# Fitting a helical minibinder to a Halobacteriovorax acetyltransferase domain

A tryptophan sits in a loop at this binding site, with aromatic, aliphatic and charged side chains around it. It belongs to the target, an N-acetyltransferase domain-containing protein from Halobacteriovorax. Every structure and binding outcome here comes from prediction, and none has been measured.

Target sequence: MIIKSLVLGEVSAENLEHLQELDESYFPFPWSEQLWERARLNKDYFAFFDPQCHGFAIFLLSPLDKLAHLTKIVVNPKFRKKGYGAAILNASHSHFRVLGIERCILEVEVGNRSAIALYERHDYKKIHLKKNFYSNGADAHIMEKHL

Starting binder, 86 residues: SEEEEVRAARERIRRDPRLRRVFRLLLKYGGGELEDQAAEWLRRAVRLSSPESAALFLVDQLEESAGISPAEADRALDEILAVFRE

Here is the predicted structure of the unmutated complex.
């Protein structure tokens, strides 16, 4: 499976519209058009997605800390269990190793068993529990992978 | 420890007038009960590559943790960025 790995500002206008549609449809905290435009102008935001835009991830890089923070990951529910999430994570980790990034971090709702299982299969480990992290009162696991 | 890192972040915020102003903006939009989270977010934000990265990260945290509307997020982004660019 081929995954496009780009600075967010290098994503074509057509593909960007598809990513925004996935975000609005399936991510619990979608970005506004302004946030997408501002993030696109920022060279530390990276996008990873399949050519048909069935799934994507956005990472924010912190080069001083050699750290990548997973900001969003979405797989269209109609394409679940087809390996898109795994392919996206593998491509992102490979890309970040080339860039000299040493760690990836993320937050995940404690009840999101499928996402947690995906991250654990990719060697993310729970390092902290943050109570009432989300606006709905849900707790989050903070998970970390060393590259 | 997490507690030591939050305490150190609060001390750094106290010493820097611009960080104090951004901290107040985070509490304005997110509510006072998010004080410790806001301090931690700001600790991370100051290590990002640019004022733009810092502001975007902070607003993303507000959206997830405080559930601010897209319109509020846009306003918060503009206000925070303006402080960082002074």
């Amino acid at each position: 499976m081929i995954i496009k790995s780009l600075v967010l500002g290098e994503v074509s206008a057509e593909n960007l519209e598809h990513l925004q549609e996935l975000d609005e449809s399936y991510f619990p905290f979608p970005w506004s058009e302004q946030l997408w435009e501002r993030a696109r102008l920022n060279k530390d935001y990276f996008a990873f997605f399949d050519p048909q835009c069935h799934g994507f991830a956005i990472f924010l890089l912190s080069p001083l800390d050699k750290l990548a923070h997973l900001t969003k990951i979405v797989v269209n529910p109609k394409f679940r269990k087809k390996g898109y999430g795994a392919a996206i994570l593998n491509a992102s980790h490979s890309h970040f190793r080339v860039l000299g990034i040493e760690r990836c971090i993320l937050e995940v709702e404690v009840g999101n068993r499928s996402a947690i299982a995906l991250y654990e299969r990719h060697d993310y480990k729970k390092i902290h529990l943050k109570k009432n992290f989300y606006s709905n009162g849900a707790d989050a696991h903070i998970m970390e992978k060393h590259l | 420890s997490e507690e030591e890192e939050v305490r150190a972040a609060r001390e750094r915020i106290r010493r820097d007038p611009r960080l104090r102003r951004v901290f107040r903006l985070l509490l304005k939009y997110g509510g006072g009960e998010l004080e410790d989270q806001a301090a931690e977010w700001l600790r991370r934000a100051v290590r990002l590559s640019s004022p733009e990265s810092a502001a975007l990260f902070l607003v993303d945290q507000l959206e997830e943790s405080a559930g601010i509307s897209p319109a509020e997020a846009d306003r918060a982004l503009d206000e925070i960025l303006a402080v960082f660019r002074e």

Each round mutates the best design so far. Mutated residues always belong to the binder, and the partners they touch belong to the target.

## Round 1: p.Glu2Ala + p.Leu48Ile + p.Glu52Asp + p.Asp78Gln

Binder loop residue Leu48 rests against target Leu60 and Ser62, and Asp78 forms a salt bridge with Arg38. Both glutamates only graze the target.

The variant is predicted to bind far worse, and no reliable complex emerges. Reshaping the leucine and neutralizing the aspartate are plausible causes, but neither is isolated.

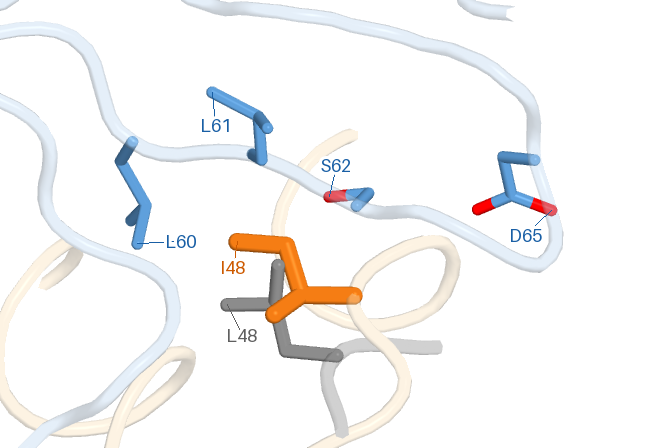
The p.Leu48Ile site, with the old side chain gray, the new one orange, and target Leu60, Leu61, Ser62 and Asp65 blue. Only one of the repeated predictions is pictured each time, with dashes for its possible hydrogen bonds; the text goes by what most predictions agree on, which may be fewer bonds.

## Round 2: p.Pro70Lys

Pro70, in helix 5, makes only glancing contact with target Ser32. The calculation favors lysine, which is carried forward.

Lys70 forms a salt bridge with Glu24 and lies against Pro30 and Ser32. Its long, positively tipped side chain probably helps by reaching an acid that the compact proline ring cannot.

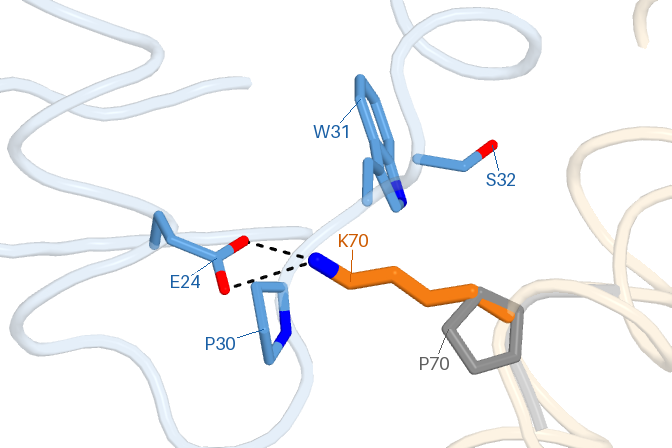
The p.Pro70Lys site beside target Glu24, Pro30, Trp31 and Ser32.

## Round 3: p.Ser53Asn

Ser53, in helix 4, hydrogen-bonds to target Asn42 and Asp44. With asparagine, the design ranks far lower.

Asn53 keeps both bonds and presses against Asn42, while binder Glu2 loses a salt bridge to Lys130. Space may be tight here, though the contacts do not explain so large a drop.

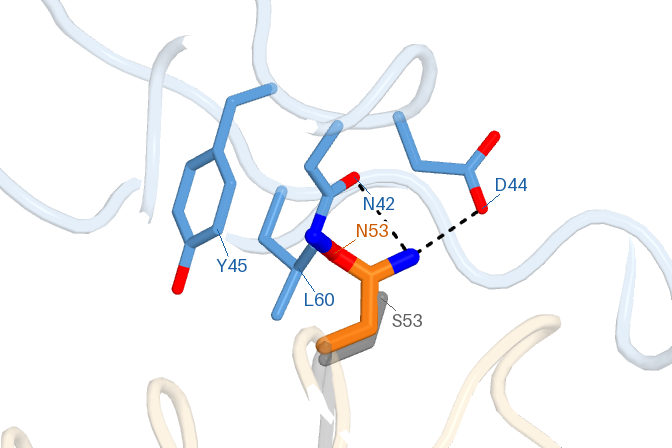
The p.Ser53Asn site with target Asn42, Asp44, Tyr45 and Leu60.

## Round 4: p.Leu77Pro

Leu77, in helix 5, lies against target Leu35 and Arg38. Proline is strongly disfavored by the calculation.

Pro77 retains only the Arg38 contact. Besides giving up hydrophobic packing, it probably disturbs the helix, since proline lacks the backbone NH used in helical hydrogen bonds.

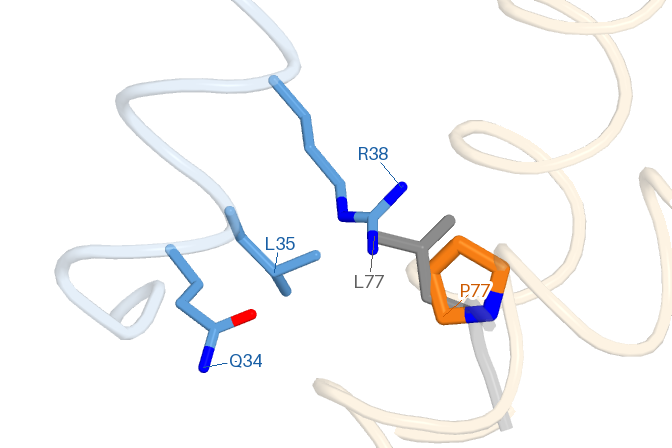
The p.Leu77Pro site facing target Gln34, Leu35 and Arg38.

## Round 5: p.Glu2Tyr + p.Leu48Phe + p.Glu63Tyr + p.Glu64Asp

Glu2 pairs with target Lys130, Leu48 contacts Leu60 and Ser62, and Glu63 skims the Trp31 loop. Glu64 touches Phe29, near the similarly charged Glu107. The combination is predicted to bind worse.

Tyr2 meets His128, Phe48 adds Leu61, and Tyr63 covers Trp31 and Leu35, while Asp64 trades Phe29 for Tyr134. The added aromatic packing may not repay the lost salt bridge and Phe29 contact.

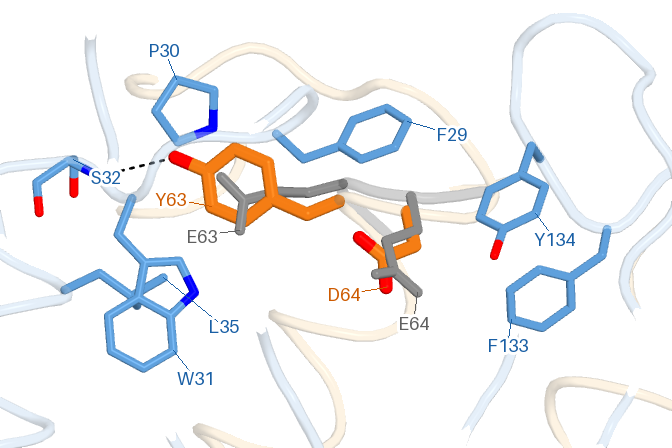
The p.Glu63Tyr + p.Glu64Asp sites near target Phe29, Trp31, Leu35 and Tyr134.

## Round 6: p.Arg47Pro + p.Leu48Lys + p.Leu56Ile + p.Lys70Ala

Arg47 and Lys70 form salt bridges with target Asp65 and Glu24, respectively. Leu48 covers Leu60, and Leu56 nestles among Arg38, Ala39 and Tyr45.

This design ranks far lower and cannot be placed confidently on the target. Removing both bridges, putting proline in helix 3 and charging a hydrophobic contact could each contribute.

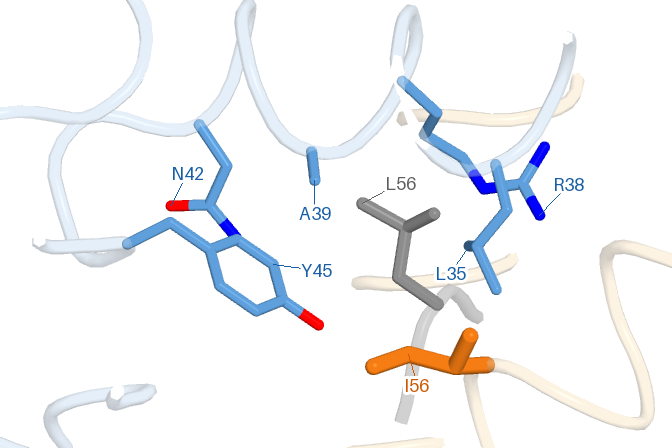
The p.Leu56Ile site among target Leu35, Arg38, Ala39, Asn42 and Tyr45.

## Round 7: p.Glu64Arg

Glu64, in helix 4, touches target Phe29 and shares a backbone hydrogen bond with Ser135, but sits near negative Glu107. Arginine is predicted to bind better and joins Lys70 in the best design so far.

Arg64 keeps the Phe29 and Ser135 contacts, adds Phe27 and hydrogen-bonds to the Thr71 backbone. Better packing and relief of acid–acid repulsion apparently outweigh its proximity to positive Lys72.

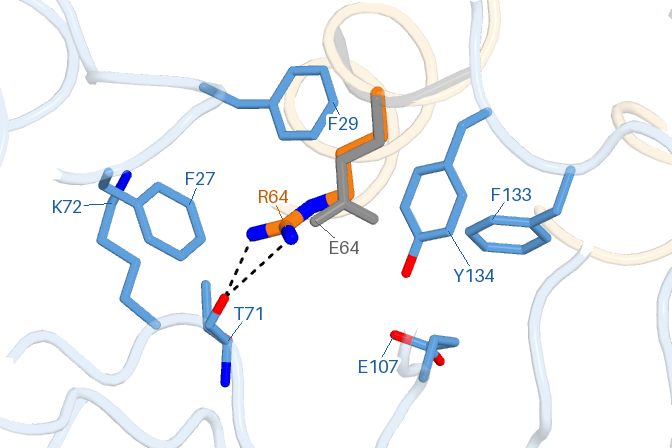
The p.Glu64Arg site with target Phe27, Phe29, Thr71, Lys72 and Glu107.

## Round 8: p.Leu56Phe + p.Arg64His + p.Ala66Ile + p.Arg85Lys

Leu56 sits against target Tyr45, and Arg64 spans Phe27, Phe29 and Thr71. Ala66 brushes Ser135, while Arg85 lies near Arg38. The calculation strongly disfavors this set.

Phe56 shifts toward Trp31 and Leu35, Ile66 makes a backbone bond to Ser135, and Lys85 has no stable partner. His64 keeps only Phe29, so its shorter reach is one likely cost.

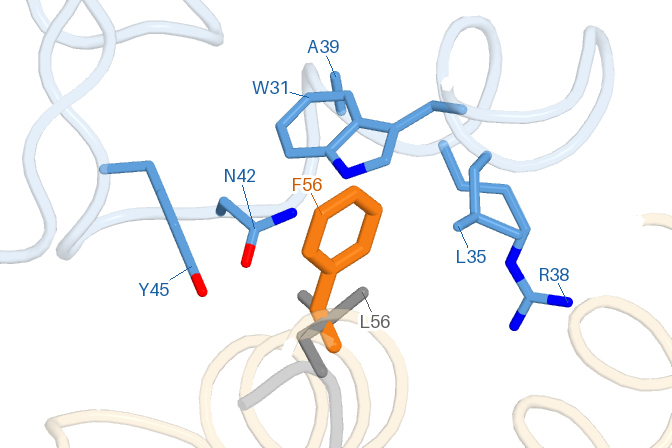
The p.Leu56Phe site near target Trp31, Leu35, Asn42 and Tyr45.

## Round 9: p.Glu40Ser + p.Arg44Thr + p.Leu56Ile + p.Asp74Gly

Glu40 pairs with target Lys130, Arg44 skims His69, Leu56 contacts the Tyr45 patch, and Asp74 hydrogen-bonds to Ser32. Predicted binding is far worse.

Ile56 adds Leu35, but the other replacements make little or no contact. Lost polar anchors, and a flexible glycine in helix 5, may explain the decline.

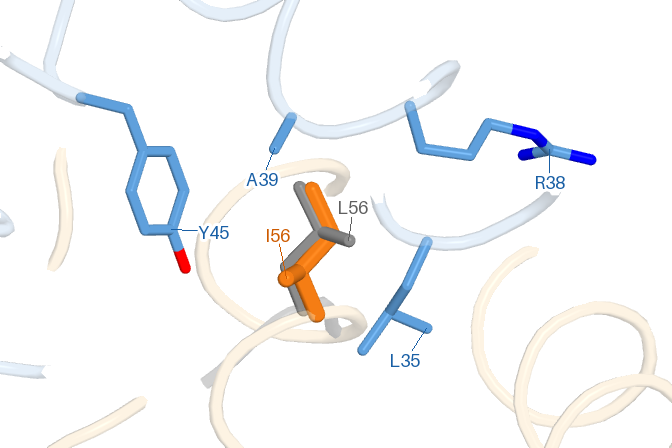
The p.Leu56Ile site against target Leu35, Arg38, Ala39 and Tyr45.

## Round 10: p.Ala9Phe + p.Gln37Arg + p.Glu63Gln + p.Val83Ala

Gln37, in helix 3, grazes target Asn132 and Phe133, and Glu63 skims the Trp31 loop. Ala9 and Val83 have no lasting target contact. The design ranks higher, and all four mutations are kept.

Arg37 hydrogen-bonds to the backbone of Lys131 and Asn132 and leans on Phe133. Gln63 bonds to the Pro30 backbone, its amide offering a donor that glutamate lacks. Phe9 and Ala83 remain off the interface, so the new bonds are the likelier explanation, though no mutation is tested alone.

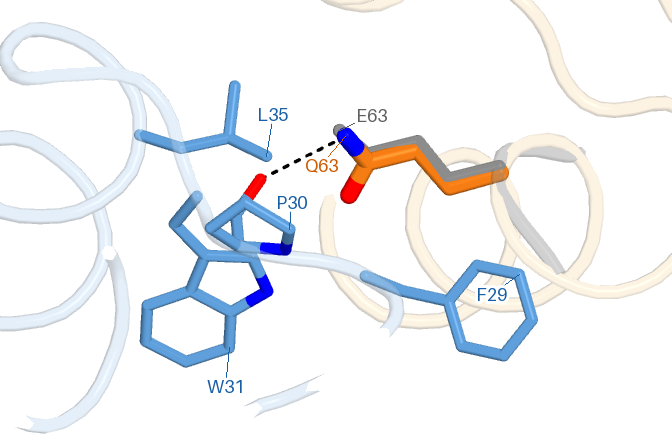
The p.Glu63Gln site beside target Phe29, Pro30, Trp31 and Leu35.

## Round 11: p.Glu2Asp

Glu2, in helix 1, now hydrogen-bonds to target His128. Aspartate ranks about the same and is not adopted.

The shorter acid only brushes His128, suggesting that this bond contributes little.

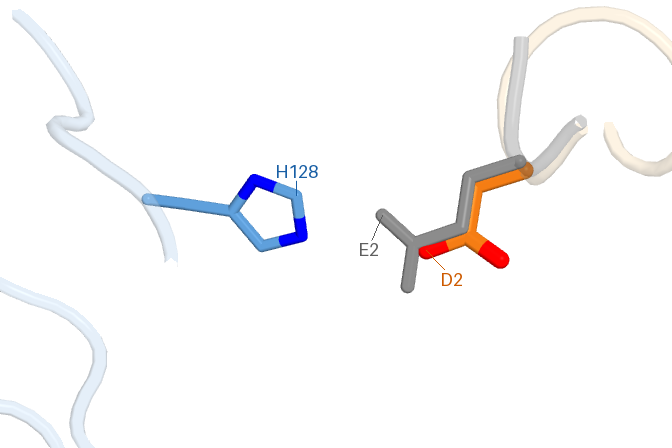
The p.Glu2Asp site next to target His128.

## Round 12: p.Asp60Leu

Binder Asp60, in helix 4, hydrogen-bonds to target Trp31. Leucine is disfavored by the calculation.

It cannot accept that bond and scarcely reaches Trp31 or Thr71. Binder Gln63 also loses Pro30, and Arg64 exchanges Phe27 and Thr71 for Phe133 and a salt bridge with Glu107. The aspartate may therefore help position its neighbors.

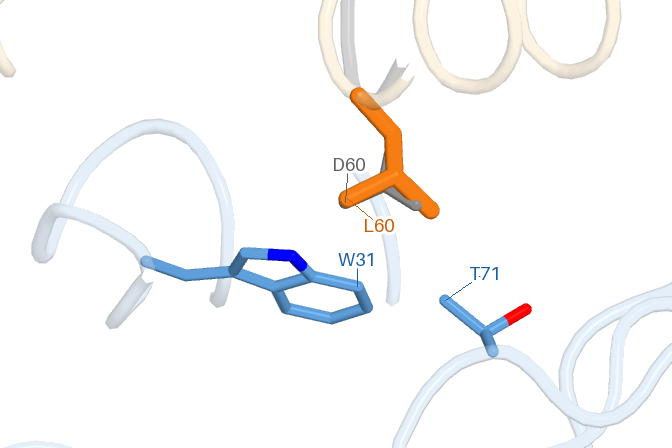
The p.Asp60Leu site with target Trp31 and Thr71.

## Round 13: p.Arg44Asp + p.Asp60Glu + p.Ala66Leu + p.Asp78Glu

Arg44 hydrogen-bonds to target His69, as Asp60 does to Trp31. Ala66 grazes Ser135, and Asp78 pairs with Arg38. The variant is predicted to bind worse.

Glu78 preserves its bridge and Leu66 adds little. Binder Asp44 loses contact, while Glu60 rests on Trp31 but bonds to Tyr45 instead. Losing the His69 and Trp31 bonds plausibly matters.

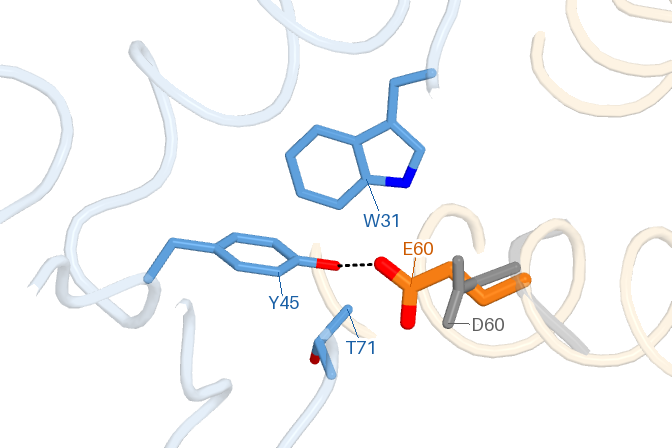
The p.Asp60Glu site among target Trp31, Tyr45 and Thr71.

## Round 14: p.Arg44Met + p.Arg47His + p.Ser53His + p.Leu56Phe

Arg44 bonds to target His69, Arg47 to Asp65 and Ser53 to Asn42, while Leu56 sits against the Tyr45 patch. Together the mutations rank far lower.

His53 and Phe56 touch additional residues, but Met44 disengages and His47 loses the salt bridge. Extra bulk on helix 4 may compound the weaker grip of helix 3.

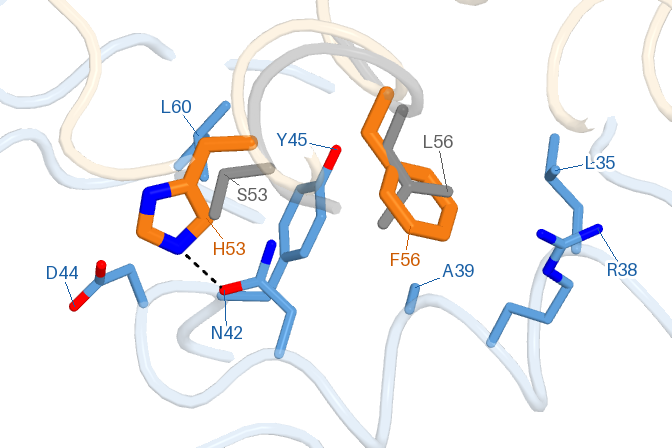
The p.Ser53His + p.Leu56Phe sites near target Leu35, Asn42, Asp44, Tyr45 and Leu60.

## Round 15: p.Leu56Phe

Leu56, in helix 4, contacts target Arg38, Ala39 and Tyr45. On its own, phenylalanine is predicted to bind worse.

The ring gains Trp31 and Leu35 but leaves Arg38. Leucine probably matches the shape of this patch better, showing that touching more residues need not mean fitting well.

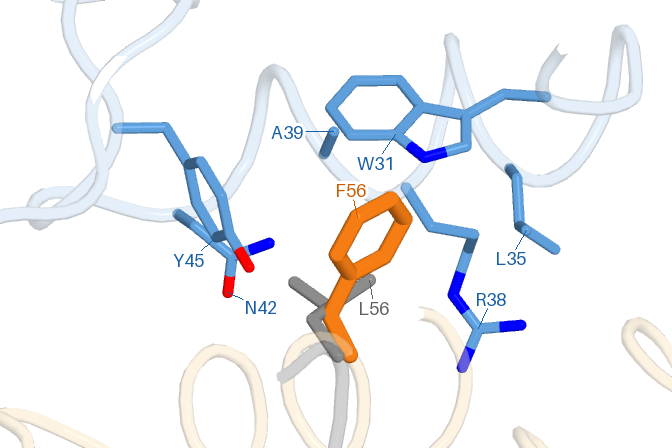
The p.Leu56Phe site with target Trp31, Leu35, Arg38, Ala39 and Tyr45.

## Round 16: p.Leu81Val

Leu81, in helix 5, lightly touches target Arg38. The ranking is essentially unchanged, so leucine stays.

Val81 is equally peripheral, which may explain the tolerance. A new salt bridge from binder Glu52 to Arg38 brings no evident gain.

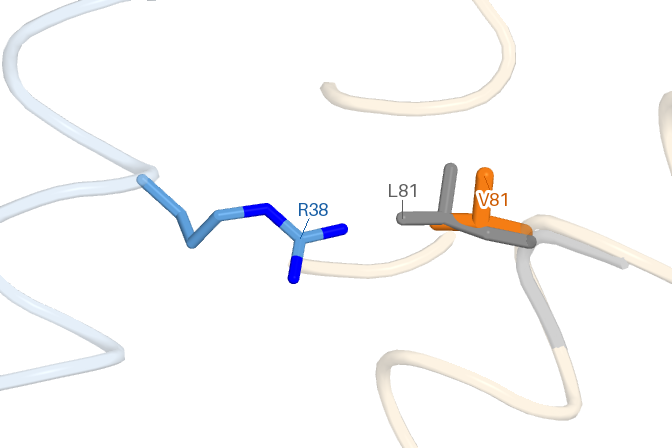
The p.Leu81Val site beside target Arg38.

## Round 17: p.Glu2Gln + p.Arg47Phe + p.Leu48Ala + p.Leu81Asn

Glu2 bonds to target His128, Arg47 pairs with Asp65, Leu48 covers Leu60 and Ser62, and Leu81 brushes Arg38. The calculation disfavors the combination.

Gln2 and Asn81 preserve the earlier contacts. Phe47 cannot form the salt bridge and Ala48 no longer reaches the target, making these two the likelier causes.

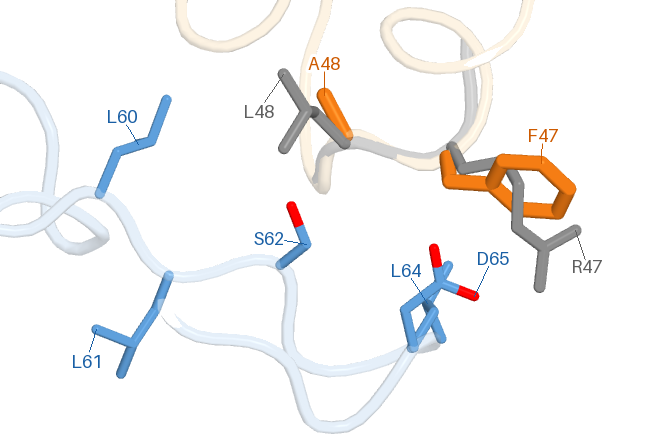
The p.Arg47Phe + p.Leu48Ala sites facing target Leu60, Ser62, Leu64 and Asp65.

## Round 18: p.Arg44Thr + p.Glu52Tyr + p.Gln63Phe + p.Asp78Gln

Arg44 bonds to target His69, Gln63 to the Pro30 backbone and Asp78 to Arg38, while Glu52 grazes Asn42. This variant ranks far lower.

Phe63 lies against Phe29 and Pro30, but the other replacements make faint contact at most. The added ring apparently cannot offset the lost hydrogen bonds and salt bridge.

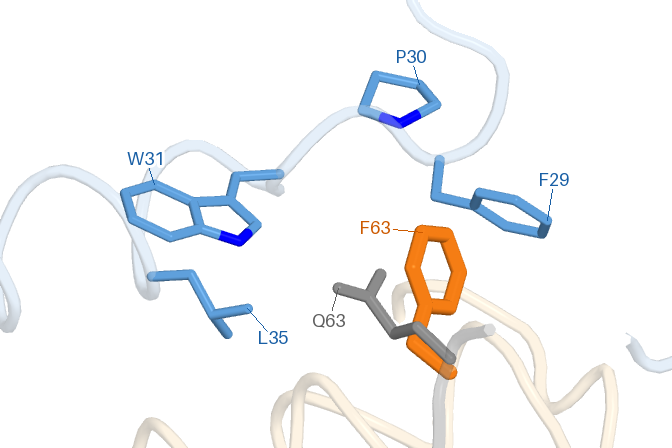
The p.Gln63Phe site against target Phe29, Pro30, Trp31 and Leu35.

## Round 19: p.Arg37Met

Arg37 bonds to the backbone of target Lys131 and Asn132 and rests on Phe133. Methionine is predicted to bind about as well, and arginine is retained.

Met37 keeps only the Phe133 contact. The arginine's hydrogen bonds thus seem dispensable, which weakens them as an explanation for round 10.

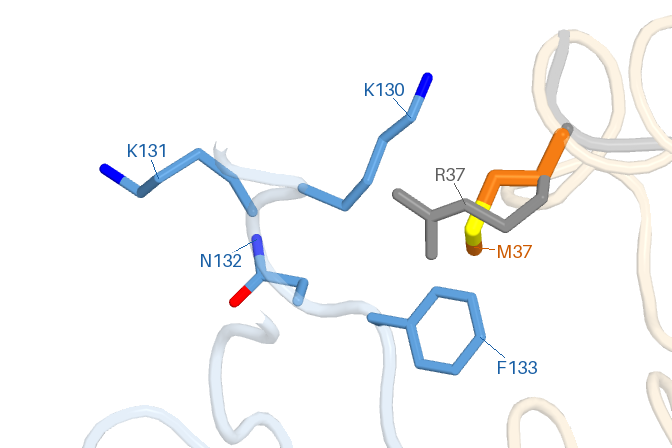
The p.Arg37Met site alongside target Lys130, Lys131, Asn132 and Phe133.

## The final design

The best design overall comes from round 10 and is predicted to bind far better than the start, with a confidently modelled interface. It carries p.Ala9Phe + p.Gln37Arg + p.Glu63Gln + p.Glu64Arg + p.Pro70Lys + p.Val83Ala.

Final sequence: SEEEEVRAFRERIRRDPRLRRVFRLLLKYGGGELEDRAAEWLRRAVRLSSPESAALFLVDQLQRSAGISKAEADRALDEILAAFRE

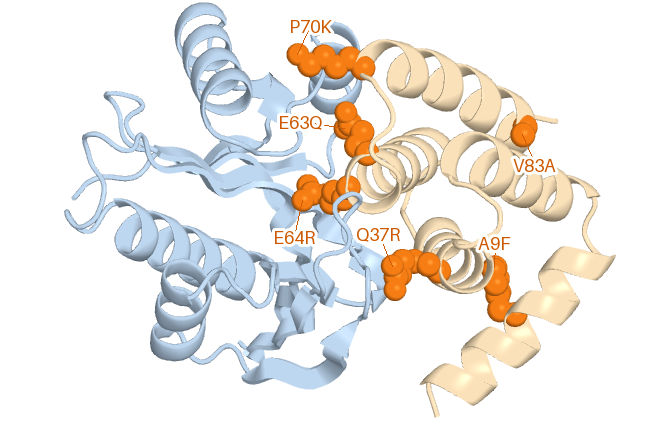
The final complex, with the target pale blue, the binder pale orange and side chains that differ from the start as orange spheres.

## What this target wants

The predictions most clearly favor long, positive side chains at binder positions 64 and 70: arginine reaching target Phe27, Phe29 and Thr71, and lysine pairing with Glu24. Single mutations also support keeping the binder's small Ser53, aliphatic Leu56 and Leu77, and Asp60 as the acceptor for target Trp31.

Evidence from combined mutations is less direct. It favors a hydrogen-bond donor at binder position 63, leucine at 48, and charged Glu40, Arg44, Arg47 and Asp78 facing target Lys130, His69, Asp65 and Arg38, respectively. Binder position 37 accepts arginine or methionine against target Phe133, and positions 2 and 81 tolerate conservative changes.

The predictions disfavor proline in place of Leu77, extra bulk at positions 53 and 56, and, in most rounds that try it, trading an established polar contact for more hydrophobic surface.